# Mutations in a minibinder designed against a Pseudomonas short-chain dehydrogenase

The target was a short-chain dehydrogenase from Pseudomonas, possibly a single domain of it.

Target sequence: MPLTGHDSTTPSLLIDTQVPLDVLHDAAVYRIRAVTQVMENLAFREGLQTDTIVLQDFALLCAIPLRDGCDLLDVISRRLQS

Starting binder sequence: NSSGISRGFLISKMLGFLKELKDELEKVIDFFRELAKNEKSSEIRASYIGVVAFLIDVYERVEEVEEELEEAQ

Folding the sequences together gives this model.
Amino acid sequence: MPLTGHDSTTPSLLIDTQVPLDVLHDAAVYRIRAVTQVMENLAFREGLQTDTIVLQDFALLCAIPLRDGCDLLDVISRRLQS
Amino acid sequence: NSSGISRGFLISKMLGFLKELKDELEKVIDFFRELAKNEKSSEIRASYIGVVAFLIDVYERVEEVEEELEEAQ
């Protein structure tokens, strides 16, 4: 299954939908928790600087693993329904 | 029958994780909303609004997966 891309018209990355469910789960958790832990630390302890370029880069840095994690969760959900 | 219970425990664990993730997403969304509210530069404010919109989209995606998992129980 193709990963959710940003403006890609031809997908270059795919999820193997046939791996065991716990493999998909661990991959999703790994990606999503890495991002949420960074976000929590920044929001709680130091906060973000207000530079527009840094903010846009931070958002992109977070968006990729979060979208990948959500796509992995979608694969799990679809397999549980089939 | 540990395999049947194991599927139920896996789904329950995943739902617990998704609930925690939604809580953390709400905190970060609120943080960026406050930044946007107080920002006078239209260019910087637009960037914060973009981050909020993206995080809300992630939040909604997590909710969709949560609903599918609940239907699978």

All structures and changes in binding described here were predicted by computation, not measured.

1. The first candidate carried F31I in helix 1 and V58Q in helix 2, where F31 had packed against target L48 and V58 against target L66. Predicted binding was reduced relative to the starting design, which remained the current lead. The complex could not be modelled reliably. A polar glutamine facing leucine may have been costly, but the two mutations were not tested separately.

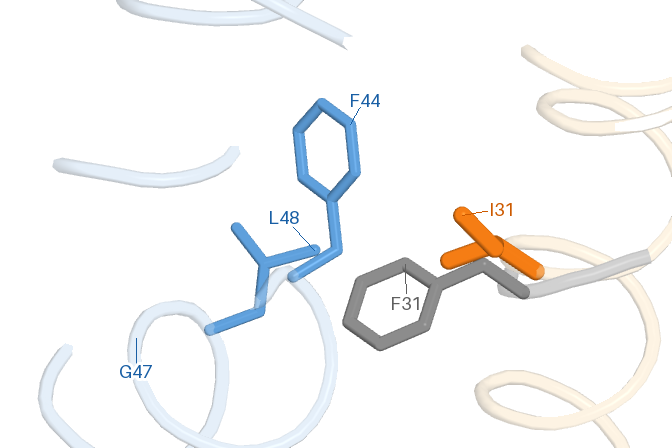
F31I is shown with the old side chain in gray, the new one in orange, and target F44, G47 and L48 in blue. Throughout, dashed lines are the polar contacts of just the one model drawn; a bond that most other predictions lack is treated as absent in the text.

2. M14F replaced a helix 1 methionine that lay against target H25 and I76. This candidate was expected to be a much weaker binder. No dependable placement was found for it; possibly a rigid ring could not fit where the flexible methionine had.

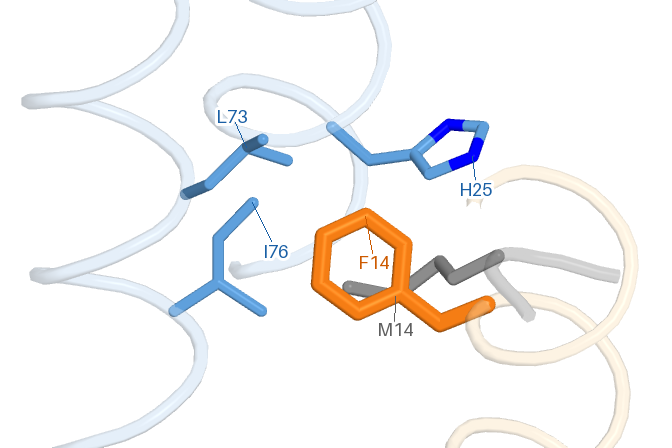
M14F is shown with target H25, L73 and I76.

3. Binder L21, in helix 1, touched target I32 and T36 before the mutation L21N. Predicted affinity was lower. The new contacts were uncertain, but the result suggested that this largely nonpolar patch was poorly served by a polar amide.

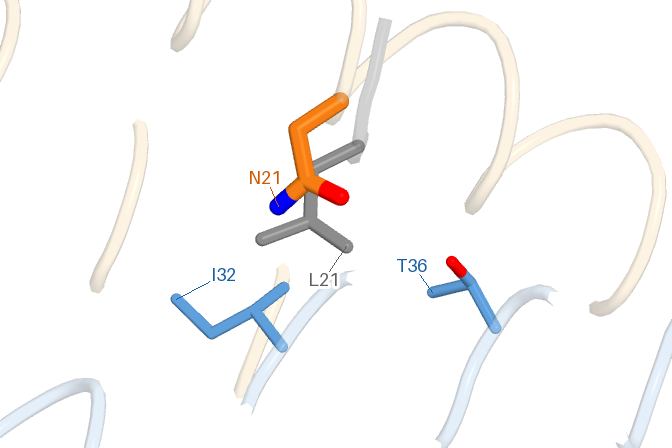
L21N is shown beside target I32 and T36.

4. L10R and E24L were combined in helix 1. L10 had contacted target L21, while E24 had rested against target E40, close to its like charge. Predicted binding was reduced, and no trustworthy structure emerged. Any benefit from removing the charge repulsion could not be separated from the effect of putting arginine at a hydrophobic contact.

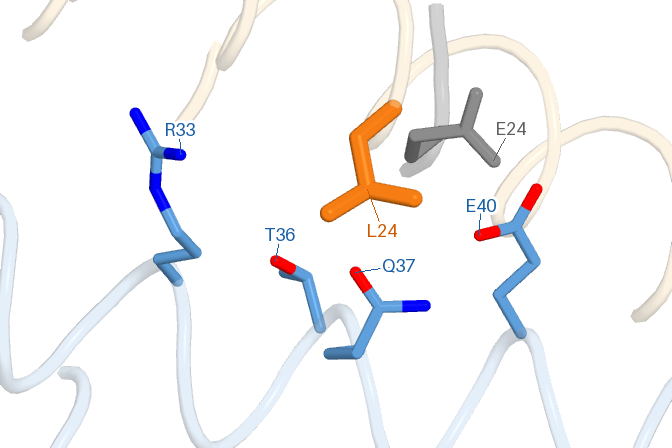
E24L is shown with target R33, T36, Q37 and E40.

5. F31K in helix 1 was paired with A72W in helix 2, at positions that had touched target L48 and L80, respectively. Predicted binding was essentially unchanged, and neither mutation was kept. K31 lay against target A43 and F44, while W72 packed against target L80 and hydrogen-bonded to its backbone. Losses elsewhere, including the hydrogen bond from binder S47 to target Q56, may have offset these gains.

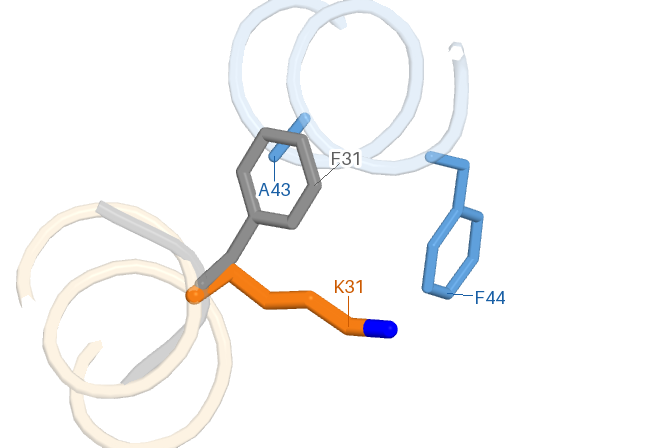
F31K is shown near target A43 and F44, with the old binder superimposed on the new pose.

6. L21G removed the helix 1 side chain that met target I32 and T36. Predicted affinity was far lower, and the binder could not be placed with confidence. As with asparagine, hydrophobic packing was probably lost, and glycine may also have destabilized the helix.

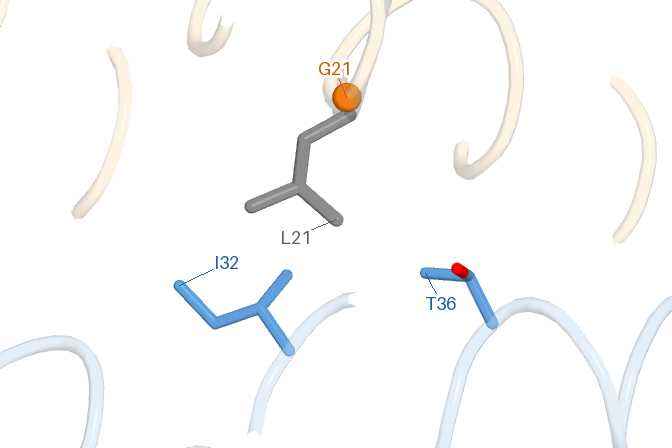
L21G is shown with target I32 and T36.

7. A72M lengthened a residue at the end of helix 2 that touched target L80. Predicted affinity stayed about the same, and the mutation was not adopted. M72 reached target Q81 as well as L80, but binder I11 lost target L80 and binder F17 lost target V29 and R33. Extra bulk here seemed merely to trade one contact for another.

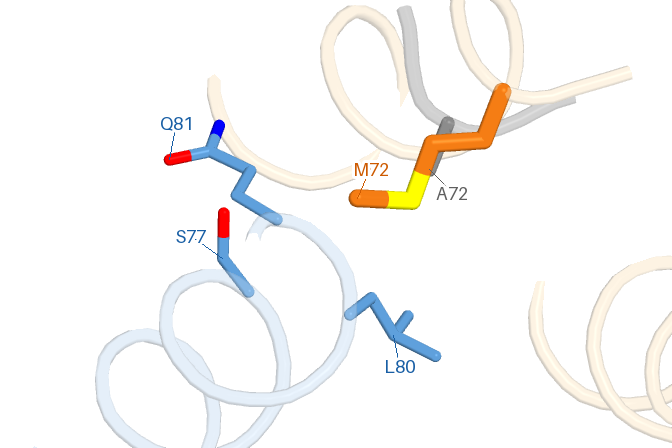
A72M is shown with target S77, L80 and Q81.

8. R61W replaced a helix 2 arginine that packed against target C70 and formed salt bridges with target D71 and D74. The candidate was expected to be a weaker binder. Its contacts could not be assigned reliably, but neutral tryptophan cannot form those salt bridges, which offered a likely explanation.

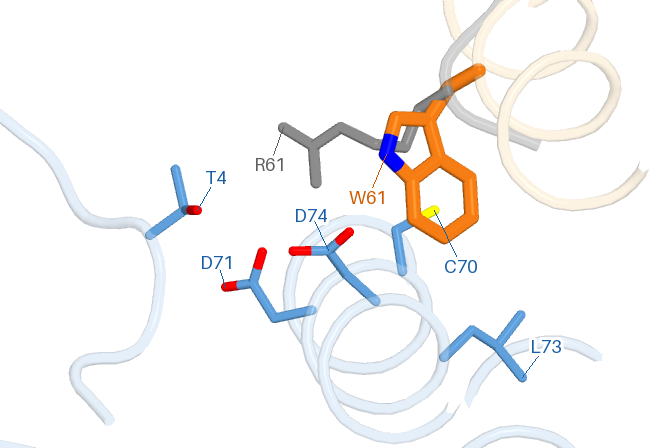
R61W is shown with target T4, C70, D71, L73 and D74.

9. V65Y altered a helix 2 valine that sat against target L73 and D74. Predicted binding was greatly improved, and this candidate became the current lead. Y65 hydrogen-bonded to target H25 and packed against target H25, L73 and I76. Target H25 also gained contact with binder L18 and a hydrogen bond to the backbone of binder M14, although some other helix 1 contacts were lost. The tyrosine's reach may have helped seat both helices around this histidine.

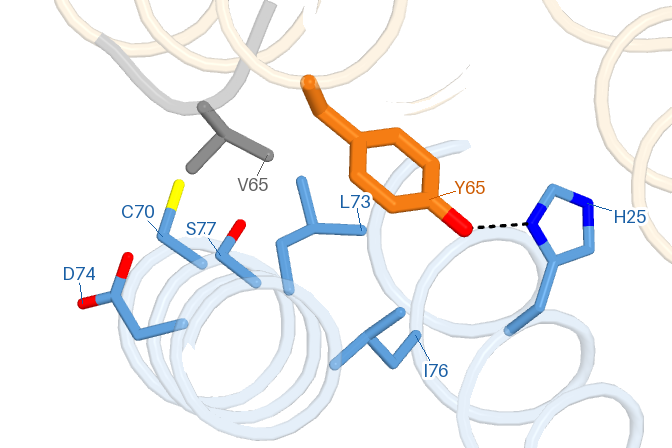
V65Y is shown with target H25, L73, D74 and I76 among its neighbours.

10. I44K changed a helix 2 isoleucine that only grazed target T50, T52 and L55. Predicted affinity was much lower than that of the current lead. K44 hydrogen-bonded to the backbone of target T50 and touched target D51, while the bond between binder M14 and target H25 disappeared. The local contacts did not explain so large a decline.

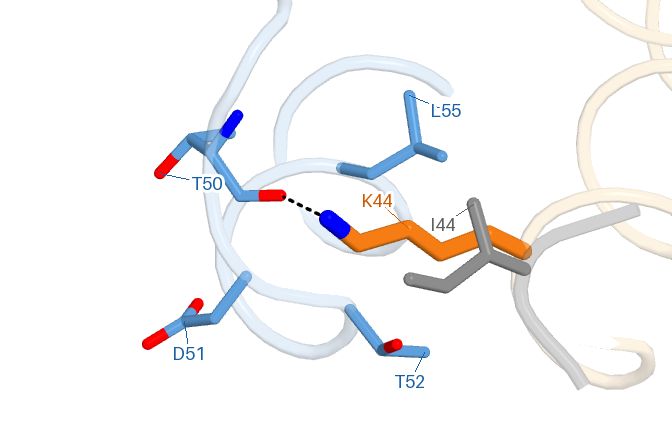
I44K is shown with target T50, D51, T52 and L55.

11. E24S shortened a helix 1 glutamate that, in the current lead, formed a salt bridge with target R33 and a hydrogen bond with target T36. Predicted binding was reduced. The binder shifted, S24 hydrogen-bonded to target E40, and target H25 lost its bond to binder M14 and its contact with binder L18. The glutamate's charge and length may have helped hold helix 1 in register.

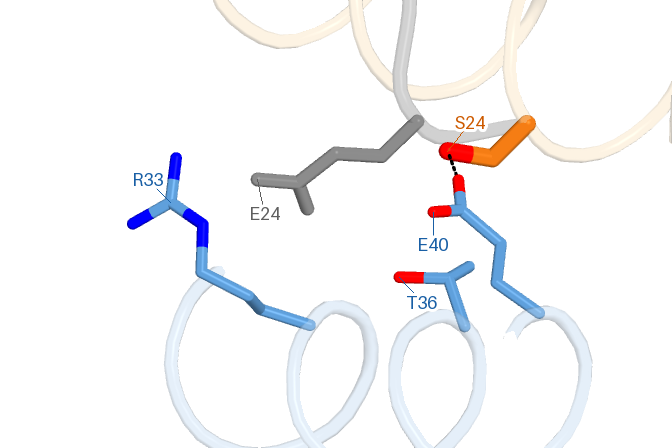
E24S is shown with target R33, T36 and E40.

12. In helix 2, S47I replaced a serine that touched target L55. The candidate was expected to be a stronger binder and became the current lead, carrying both S47I and V65Y. I47 packed against target L55 and Q56, so the larger, branched side chain probably covered this surface more fully.

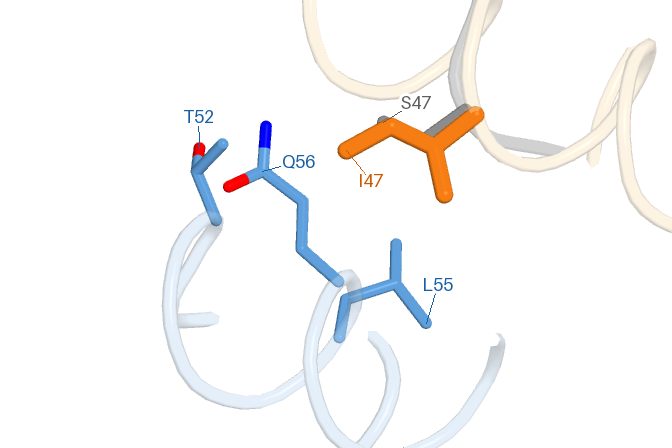
S47I is shown beside target T52, L55 and Q56.

13. V28L enlarged a helix 1 valine nestled against target T36, M39 and E40. Predicted binding was sharply reduced. L28 kept the same partners, but binder L18, L21 and L25 lost contact with target H25, R33 and I32, respectively, while new contacts formed near the binder's N-terminus. The extra bulk may have levered the middle of the helix away.

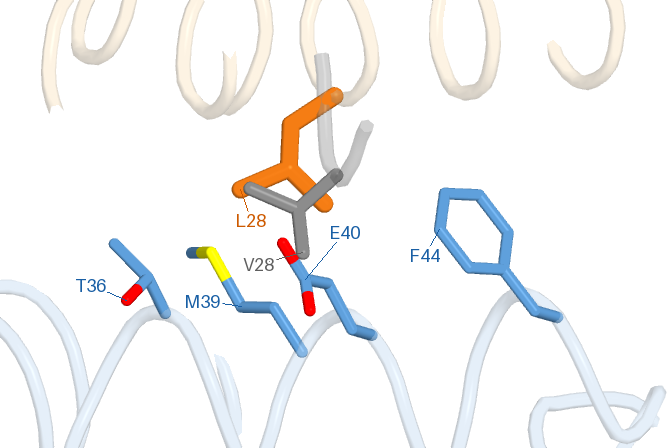
V28L is shown with target T36, M39, E40 and F44.

14. I47M exchanged the helix 2 isoleucine that lay against target L55 and Q56. Predicted affinity was lower, so isoleucine was retained. M47 touched target L55 but no longer Q56, although binder I44 gained contact with target T52. As serine had also missed Q56 in the preceding lead, isoleucine's shape appeared to matter beyond hydrophobicity alone.

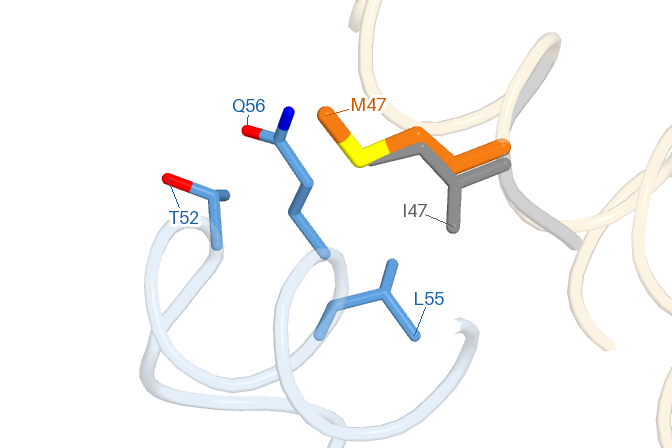
I47M is shown with target T52, L55 and Q56.

15. R61K preserved the charge of a helix 2 arginine that packed against target C70 and L73, paired with target D74, and hydrogen-bonded to target S77 and the L73 backbone. Predicted binding was reduced. K61 kept the C70 contact and the D74 salt bridge but lost the rest. Charge alone seemed insufficient, perhaps because arginine's broad guanidinium group could reach several partners at once.

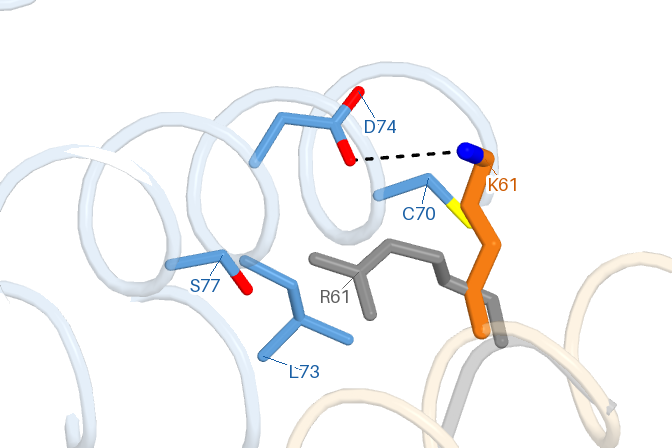
R61K is shown with target C70, L73, D74 and S77.

16. V28L and I44K were introduced together. V28 in helix 1 had contacted target T36, M39 and E40, and I44 in helix 2 had brushed target Q49, T52 and L55. The candidate was expected to be a weaker binder. L28 added target F44, and K44 bonded to the target T50 backbone while touching target D51, T52 and L55. Binder L18, L21 and L25 lost the same contacts as with V28L alone, again suggesting crowding. Why the decline was milder than for either single mutation was unclear.

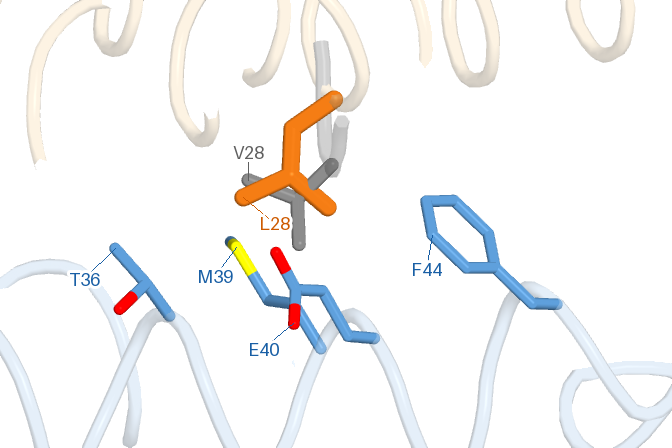
V28L in the double mutant is shown with target T36, M39, E40 and F44.

17. M14S in helix 1 accompanied V62M in helix 2. M14 had rested on target H25, and V62 had made only marginal contact with target I32 and L73. Predicted affinity was far lower. In a shifted pose, S14 hydrogen-bonded to target H25 and M62 packed against target L73, while binder L10, L18 and L21 lost contacts. Either lost packing at position 14 or added bulk at position 62 could have been responsible.

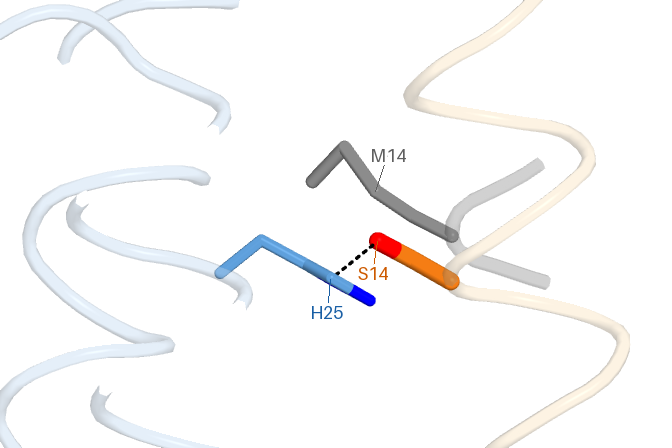
M14S is shown beside target H25, with the old binder superimposed on the new pose.

18. E68L and L69F changed adjacent residues late in helix 2, where E68 had hydrogen-bonded to target S77 and L69 had lightly touched target L80. Predicted binding was greatly reduced. No reliable arrangement of the complex was obtained, leaving the lost hydrogen bond and the bulkier ring as possible causes that could not be distinguished.

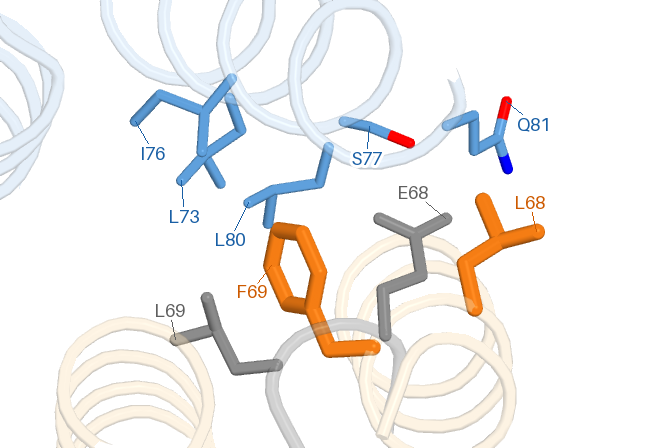
E68L and L69F are shown with target L73, I76, S77, L80 and Q81.

19. V51I was combined with the reversion Y65V, both in helix 2. V51 had scarcely reached target M39 and A59, whereas Y65 had hydrogen-bonded to target H25 and packed against target H25, L73 and I76. Predicted binding was improved, and the candidate became the current lead. I51 packed against target A59, while V65 touched only target L73. Binder F17, L21 and F32 gained contact with target H25, V29 and L48, respectively. Isoleucine may have filled a gap above the small alanine, although neither mutation was tested alone in this background.

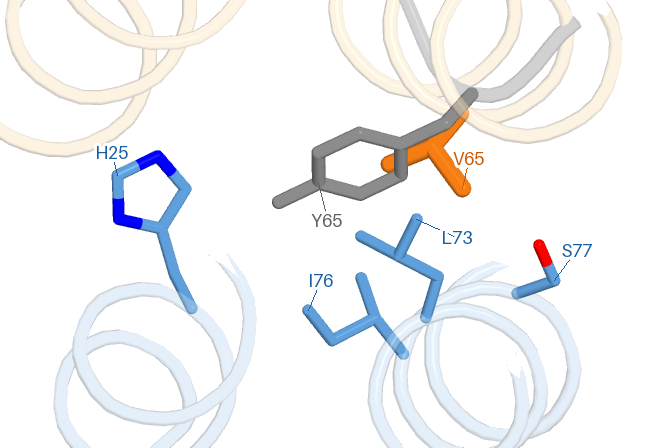
Y65V is shown with target H25, L73, I76 and S77.

Candidate 19 was the best design overall. It differed from the starting binder only by S47I and V51I, yet its predicted affinity was much higher.

Final binder sequence: NSSGISRGFLISKMLGFLKELKDELEKVIDFFRELAKNEKSSEIRAIYIGIVAFLIDVYERVEEVEEELEEAQ

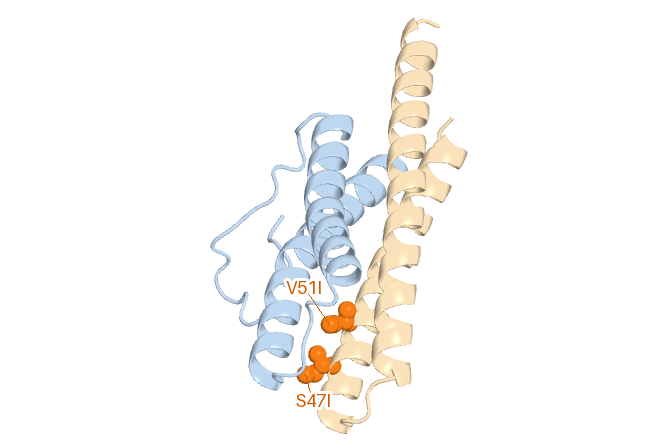
The final complex is shown with the target in pale blue, the binder in pale orange, and the side chains that differ from the start as orange spheres.

Overall, the predictions favored a hydrophobic face across both binder helices, flanked by specific polar contacts. In helix 1, M14, F17 and L18 surrounded target H25, binder L21 and L25 covered target I32, and V28 and F32 met target M39. Methionine was preferred at position 14, leucine at 21 and compact valine at 28. In helix 2, the best design placed branched hydrophobic residues at 47 and 51 against target L55, Q56 and A59, with binder F54 and V58 covering target L66. Position 65 packed against target L73; tyrosine there greatly improved predicted binding in the starting background, but the best design did not need it.

The favored polar residues were glutamate at 24, facing target R33 and T36, and arginine at 61, facing target D74. Glutamate at 68 bonded to target S77 and Q81, though its contribution was never isolated. The predictions argued against phenylalanine at 14, asparagine or glycine at 21, serine at 24, leucine at 28, lysine at 44, methionine at 47, and lysine or tryptophan at 61, and they showed no advantage in enlarging position 72.